The starting design is an 80-residue minibinder that lays its second and third helices against HisH, a subunit of bacterial imidazole glycerol phosphate synthase.

Target sequence: MVATGTANVASVVAAFERLGARPRPVERADEVRTCERLVLPGVGAFGAAARGLVERGLFEPLRERIASGGRTLAICVGMQLLFEGSEESPDATGLGILPGRLERFDDALEVPQMGWNRMEAAPGCRWLETGWVYFANSFRRAAEPGPLDEPLSRGAHAEYGGRFLAGCEWNECLACQFHPELSGAVGRRILARWWEE

Starting binder: DDEEKELLKQFIKILKDIYELFKELIENGENLTPEEIDIKLVSMFNEKMYDVLDDDDDEFWEIARFYAQDFMKALLKKYA

Predicted structure:
């Protein structure tokens, strides 16, 4: 696990401990490349998170792992880092594994989105399921206009002033804009499936 | 029906614990944003609900979540 030391990380650790895991921080590139299951939790701003990975020598190892299909879970800012960039930090570059950029919700809405919202998972999802999950984000991958390309079309979507990508899955990777560690039974089932399957 | 009354008592206690945490965060948590406060309240709610319910009790969880969300939103509006 690539830890930041926030309360959000503690909730992720607790969730996996309930599943029988012993999560530990990952600090070296060789650990990123070789660990069986990797979790990328994220807190803070997009740019600070991206720069932190570069400074720790983990940016390229993570990009390589995920691009090659290494079992990986990305949560909130961790999911956002998989994209090309973000309006939150225009000068920062994401891992570029997934197409598009994060965009801020319209100012006419309450921003950040804070609370539970219903996401709808596409048929055939391996880990994601339809249900109410907890969001705390100001930026998201918009899913309008038109359908998104794979793998994003095979994910889960929600609405908050417009349709957006709540999560997606491909190969051995799962990315969640929501916080499965804070989302009750739905979140726990998603984590359990990803952990065990 | 006695089982429902016991669950309601436990839920009300959880809400009371959340209120006490909220007061502590307001008094002692300098520089926390409303988002950071909300995440801490939700984290406590989630943890305490796991102590009370089996994960298979989705119906009660959804009802509890709905009311807890309204409760926490009211607390945050009072703070702002």
């Amino acid at each position: 696990m690539v830890a930041t030391g926030t309360a959000n990380v503690a909730s992720v650790v607790a969730a996996f401990e309930r599943l029988g895991a012993r999560p530990r921080p990952v600090e070296r590139a060789d650990e990123v490349r070789t660990c069986e299951r990797l979790v990328l939790p994220g807190v803070g701003a997009f740019g600070a998170a991206a720069r932190g990975l570069v400074e720790r020598g983990l940016f390229e190892p993570l990009r390589e792992r995920i691009a090659s299909g290494g079992r990986t879970l990305a949560i909130c800012v961790g999911m956002q880092l998989l994209f090309e960039g973000s309006e939150e930090s225009p000068d920062a570059t994401g891992l570029g594994i997934l197409p598009g950029r994060l965009e801020r919700f319209d100012d006419a809405l309450e921003v950040p989105q804070m609370g539970w919202n219903r996401m709808e998972a596409a048929p055939g999802c391996r880990w994601l399921e339809t249900g109410w999950v907890y969001f705390a984000n100001s930026f998201r991958r918009a899913a309008e206009p038109g359908p998104l390309d794979e793998p994003l079309s095979r994910g889960a979507h929600a609405e908050y002033g417009g349709r957006f990508l709540a999560g997606c899955e491909w190969n051995e990777c799962l990315a969640c804009q929501f916080h499965p560690e804070l989302s009750g039974a739905v979140g726990r089932r998603i984590l359990a499936r990803w952990w065990e399957e | 029906d006695d089982e429902e009354k016991e669950l309601l008592k436990q839920f009300i206690k959880i809400l009371k614990d959340i209120y006490e945490l909220f007061k502590e965060l307001i008094e002692n948590g300098e520089n926390l944003t409303p988002e950071e406060i909300d995440i801490k309240l939700v984290s406590m709610f989630n943890e305490k609900m796991y102590d009370v319910l089996d994960d298979d009790d989705d119906e009660f969880w959804e009802i509890a979540r709905f009311y807890a969300q309204d409760f926490m939103k009211a607390l945050l509006k009072k703070y702002a």

Helix 2 runs from the target's Pro112, Met114 and Ala136, across Tyr134 and Trp116, to the loop bearing Leu182 and Gly184. Helix 3 covers target Trp116 and Trp132, while the binder's Asp55 and Asp58 pair with target Arg188 and Arg189. All structures here, and all gains, losses and ties, are computed rather than measured. Each design is compared with the reference, the best binder up to that point.

The first swap, R65I, replaces a helix 3 arginine lying against target Trp116 and Trp132. It is predicted to improve binding, and this design becomes the reference. Ile65 touches only Trp116, and nearby the binder's Trp61 gains contact with target Ala185. A compact hydrocarbon probably suits this aromatic surface better than a long, charged side chain.

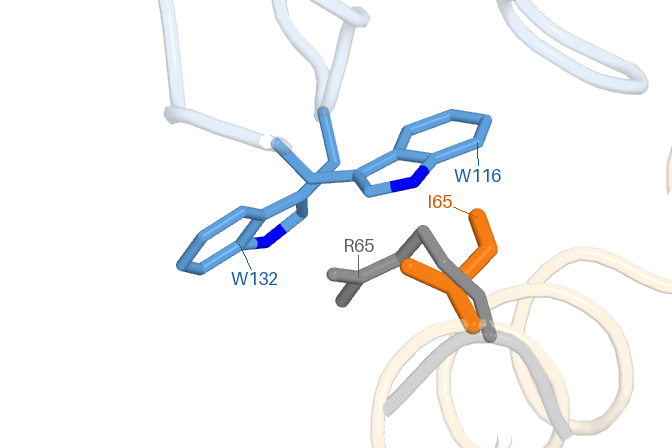
R65I beside target Trp116 and Trp132, with the old side chain gray, the new one orange and target residues blue. Each close-up shows one of several predicted models, with close polar atoms joined by dashes; the description keeps to bonds found in a majority of the models.

D56K reverses the charge of a binder loop residue that only grazes target Arg189. Predicted affinity is essentially unchanged, and the reference stands. Lys56 finds no lasting partner, while the salt bridge to target Arg188 passes from binder Asp55 to Asp54, suggesting that these acids can substitute for each other.

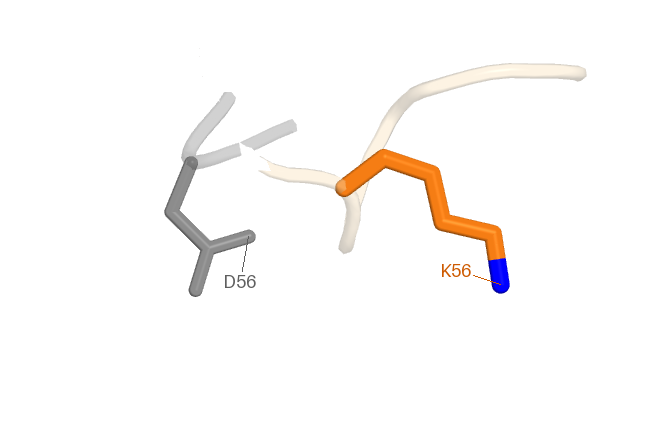
D56K, with the old binder laid onto the new pose and no target residue close enough to draw.

W61F/I65M alters helix 3, where Trp61 rests on target Gly184 and Ala185, and Ile65 on target Trp116. The pair is expected to reduce affinity and is dropped. Met65 reaches both Trp116 and Trp132, but Phe61 loses Ala185, and binder Tyr50 gives up its backbone hydrogen bond with Gly184. The smaller ring may cover this patch less well, although either swap could be responsible.

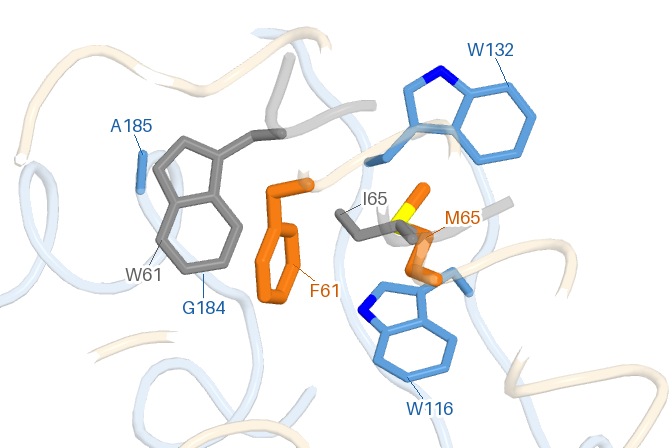
W61F/I65M with target Trp116, Trp132, Gly184 and Ala185.

In helix 2, V42I enlarges a valine that sits against target Tyr134. The swap is predicted to impair binding, so valine stays. Ile42 keeps Tyr134 and adds target Leu182, so the contacts alone do not explain the loss; the extra carbon may crowd a snug site.

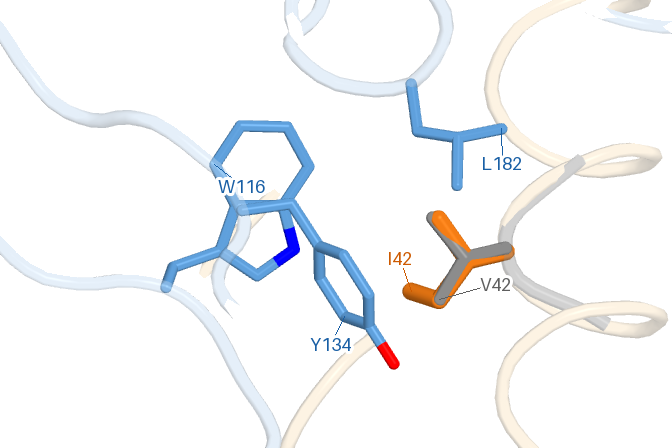
V42I among target Trp116, Tyr134 and Leu182.

E35Q/N46D moves a negative charge along helix 2. Glu35 lies against target Pro112 and Met114, while Asn46 touches target Leu182 and hydrogen-bonds to the backbone there and at Gly184. Together the swaps are expected to enhance affinity, and both join R65I in the reference. Gln35 adds packing and a backbone hydrogen bond at target Ala136; Asp46 keeps the Leu182 packing and the Gly184 bond. Unlike a carboxylate, the glutamine amide can donate a hydrogen bond, which offers one explanation, but neither swap is tested alone.

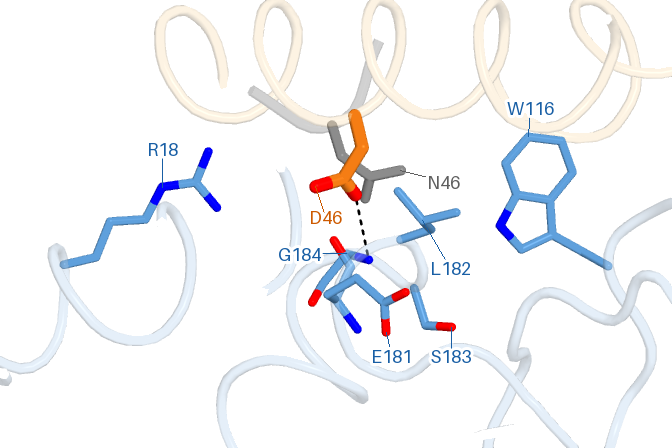
N46D with target Arg18, Trp116 and the loop from Glu181 to Gly184.

I39M puts a longer, flexible side chain where helix 2 meets target Ala136. No appreciable change in binding is predicted, and isoleucine remains. Met39 also reaches target Val43, Tyr134 and His179, but the cost of ordering it may cancel the added packing.

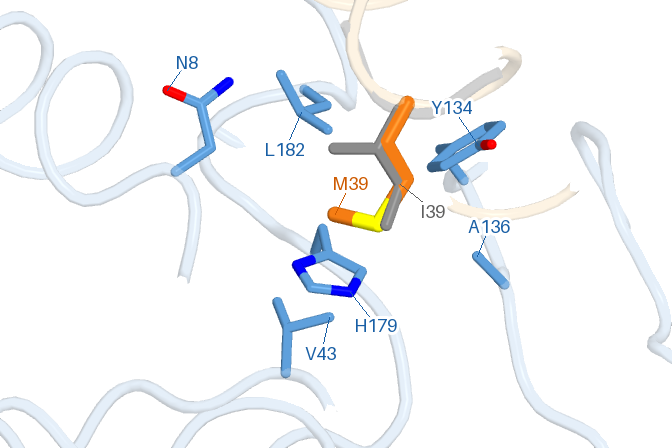
I39M near target Val43, Tyr134, Ala136 and His179.

Next door, binder Asp38 leans on target Met114 and hydrogen-bonds to Tyr134, and D38N removes its charge. This is expected to reduce affinity and is not kept. Asn38 preserves both interactions, yet binder Gln35 loses its hold on target Ala136. The amide may be a weaker partner for the tyrosine, or may subtly shift this end of the helix.

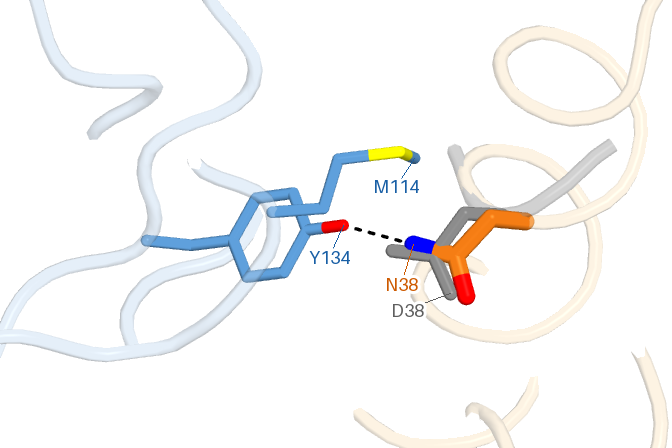
D38N beside target Met114 and Tyr134.

D56K/A80Q changes a loop residue and the binder's C-terminus, neither in steady contact with the target. The predicted effect is neutral, leaving the reference in place. The new side chains also stay clear of HisH, presumably in solvent.

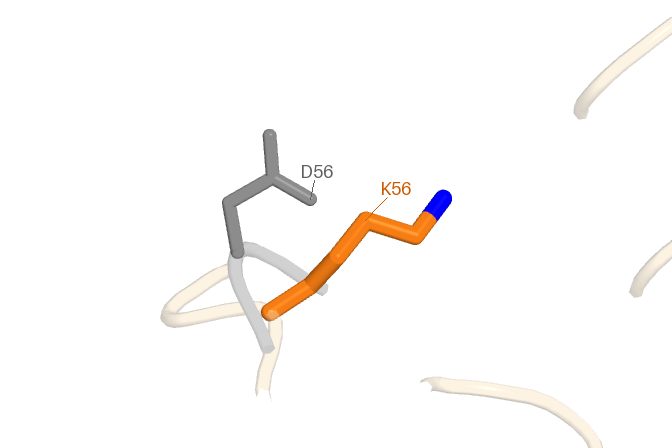
D56K, with no target residue near enough to show.

I39R/V42I returns to helix 2, where Ile39 touches target Ala136 and Val42 now nestles among target Trp116, Tyr134 and Leu182. The design is predicted to impair binding severely and is discarded. Arg39 hydrogen-bonds to target His179, but both it and binder Gln35 lose Ala136, and Ile42 lacks the Trp116 contact. V42I was already unfavorable in an earlier reference; placing a charge where nonpolar isoleucine or methionine fits probably adds to the penalty.

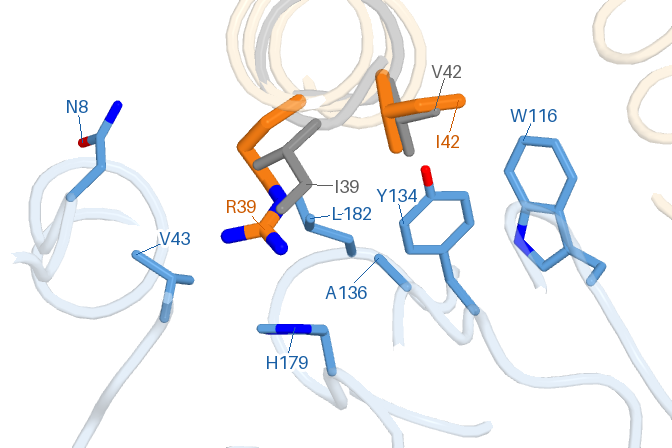
I39R/V42I with target Trp116, Tyr134, Ala136, His179 and Leu182.

I14V/D54G trims a helix 1 residue and a loop residue, both lacking a stable target partner. Affinity is expected to stay about level, and neither swap is adopted. The Gly54 backbone hydrogen-bonds to target Arg188, while binder Asp58 loses its salt bridge to Arg189, possibly an even trade.

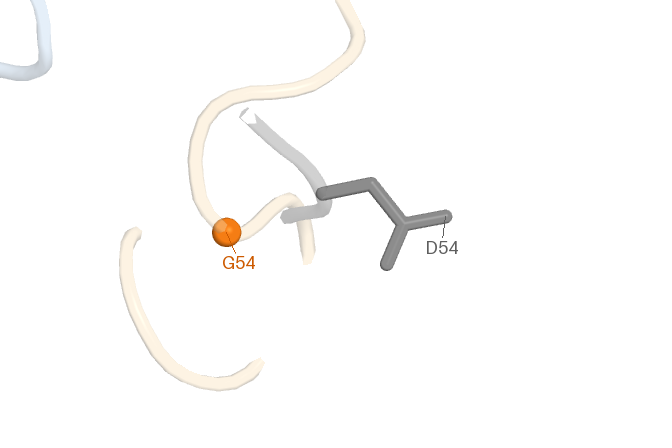
D54G in the binder loop, with no target residue within drawing range.

D38H/D54G combines the same loop swap with a histidine in place of the aspartate that meets target Met114 and Tyr134. Binding is predicted to be much the same, so the reference holds. His38 keeps both interactions and also lays its ring against Tyr134, while Gly54 again bonds to target Arg188. A negative charge thus seems dispensable at position 38, where ring packing may supply something asparagine cannot.

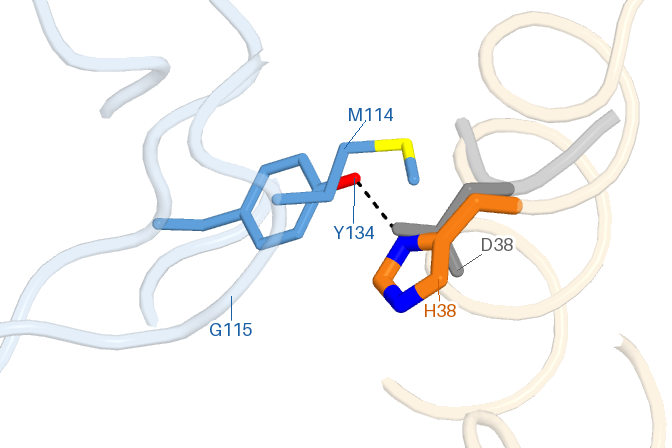
D38H beside target Met114, Gly115 and Tyr134.

S43G/Q69E affects two hydrogen-bonding residues: Ser43 in helix 2 bonds to target Ser11, and Gln69 in helix 3 to the backbone of target Trp116, while lying against it and Gly115. Predicted affinity hardly moves, and the swaps are set aside. Glu69 reproduces the glutamine's contacts, whereas Gly43 merely brushes Ser11 and Leu182. The serine's bond may be worth little, unless the swaps offset each other.

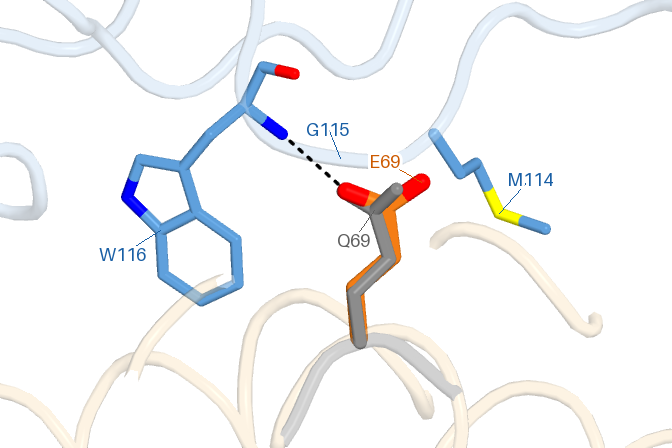
Q69E alongside target Met114, Gly115 and Trp116.

D54G alone removes a loop side chain with no persistent target contact. It is expected to leave affinity about where it was, and is not retained. The backbone bond to target Arg188 reappears and binder Asp58 again parts from Arg189, consistent with a loop that exchanges contacts of similar value.

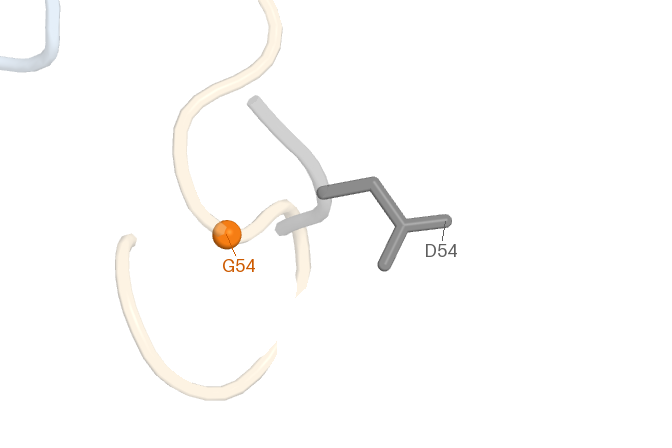
The single swap D54G, with no target residue close enough to appear.

F45I exchanges the helix 2 phenylalanine resting on target Trp116 for a branched aliphatic residue. This swap is expected to reduce affinity sharply, and Phe45 stays. Ile45 has no steady contact with the target, and new salt bridges from binder Asp46 to target Arg18 and Arg188 do not compensate. The ring's reach and flat face appear important for engaging the indole.

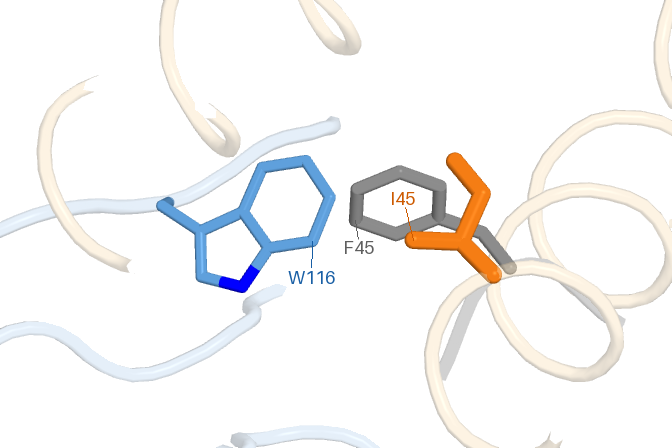
F45I opposite target Trp116.

E62L makes a helix 3 residue touching target Trp132 nonpolar. The prediction is for similar binding, and the reference keeps glutamate. Leu62 also touches Trp132, while binder Asp58 loses its bridge to target Arg189. Glutamate's methylene groups may already provide the packing available here.

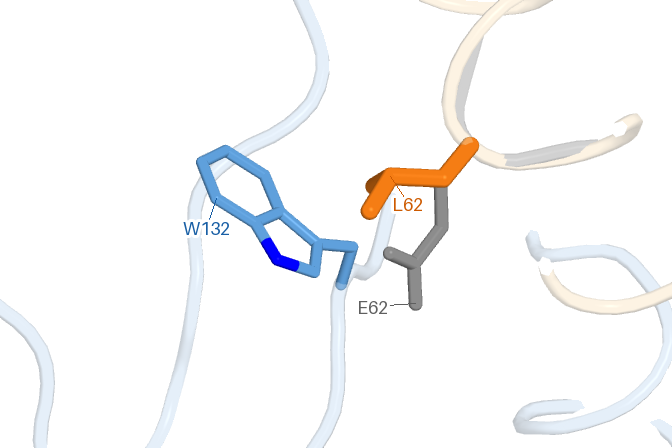
E62L next to target Trp132.

W61S removes the large helix 3 ring that covers target Gly184. It is predicted to impair binding and is rejected. Ser61 makes no lasting target contact, and binder Ile65 loses target Trp132, which binder Phe66 picks up. Glycine leaves the target's backbone exposed, and a broad indole probably covers it as serine cannot.

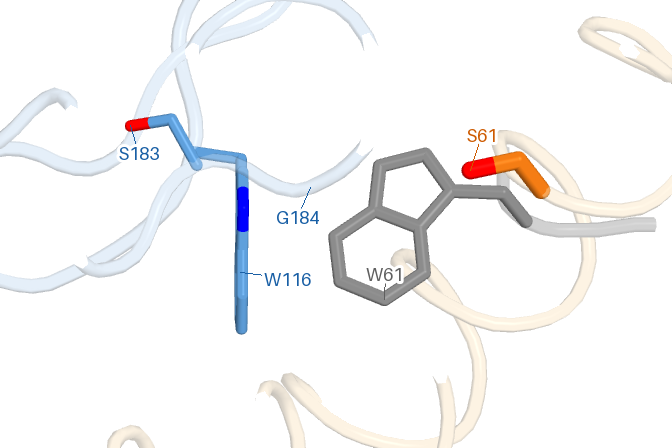
W61S with target Trp116, Ser183 and Gly184.

The best design overall is E35Q/N46D/R65I. Its interface is modelled with confidence, and its swaps are expected to enhance affinity greatly over the start.

Final binder: DDEEKELLKQFIKILKDIYELFKELIENGENLTPQEIDIKLVSMFDEKMYDVLDDDDDEFWEIAIFYAQDFMKALLKKYA

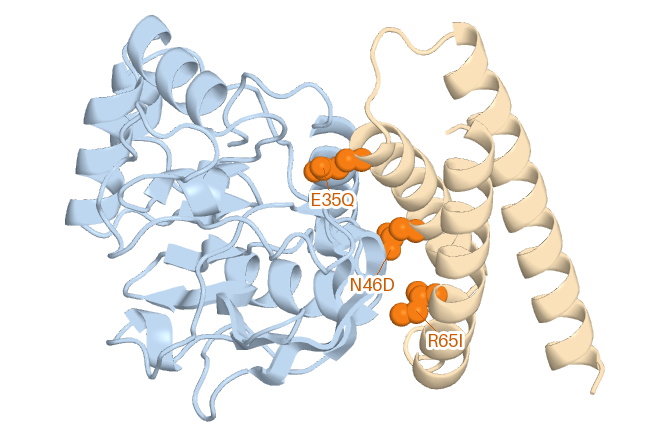
The final complex, with the target pale blue, the binder pale orange and the E35Q/N46D/R65I side chains as orange spheres.

Against this face of HisH, the predictions favor a closely fitted nonpolar center: the binder's aromatic Phe45 on target Trp116, its broad Trp61 over Gly184, its small Val42 beside Tyr134 and Leu182, and isoleucine rather than arginine at binder position 65. Position 39 accepts isoleucine or methionine. Around this center they favor hydrogen bonds, with binder Gln35 and Asp46, taken together, engaging the target backbone at Ala136 and Gly184, and aspartate or histidine at position 38 engaging Tyr134. The swaps tried at binder positions 43, 54, 56, 62 and 69 make little difference. The predictions argue against removing the rings at 45 and 61, isoleucine at 42, asparagine at 38 and probably arginine at 39, even when such swaps bring new contacts.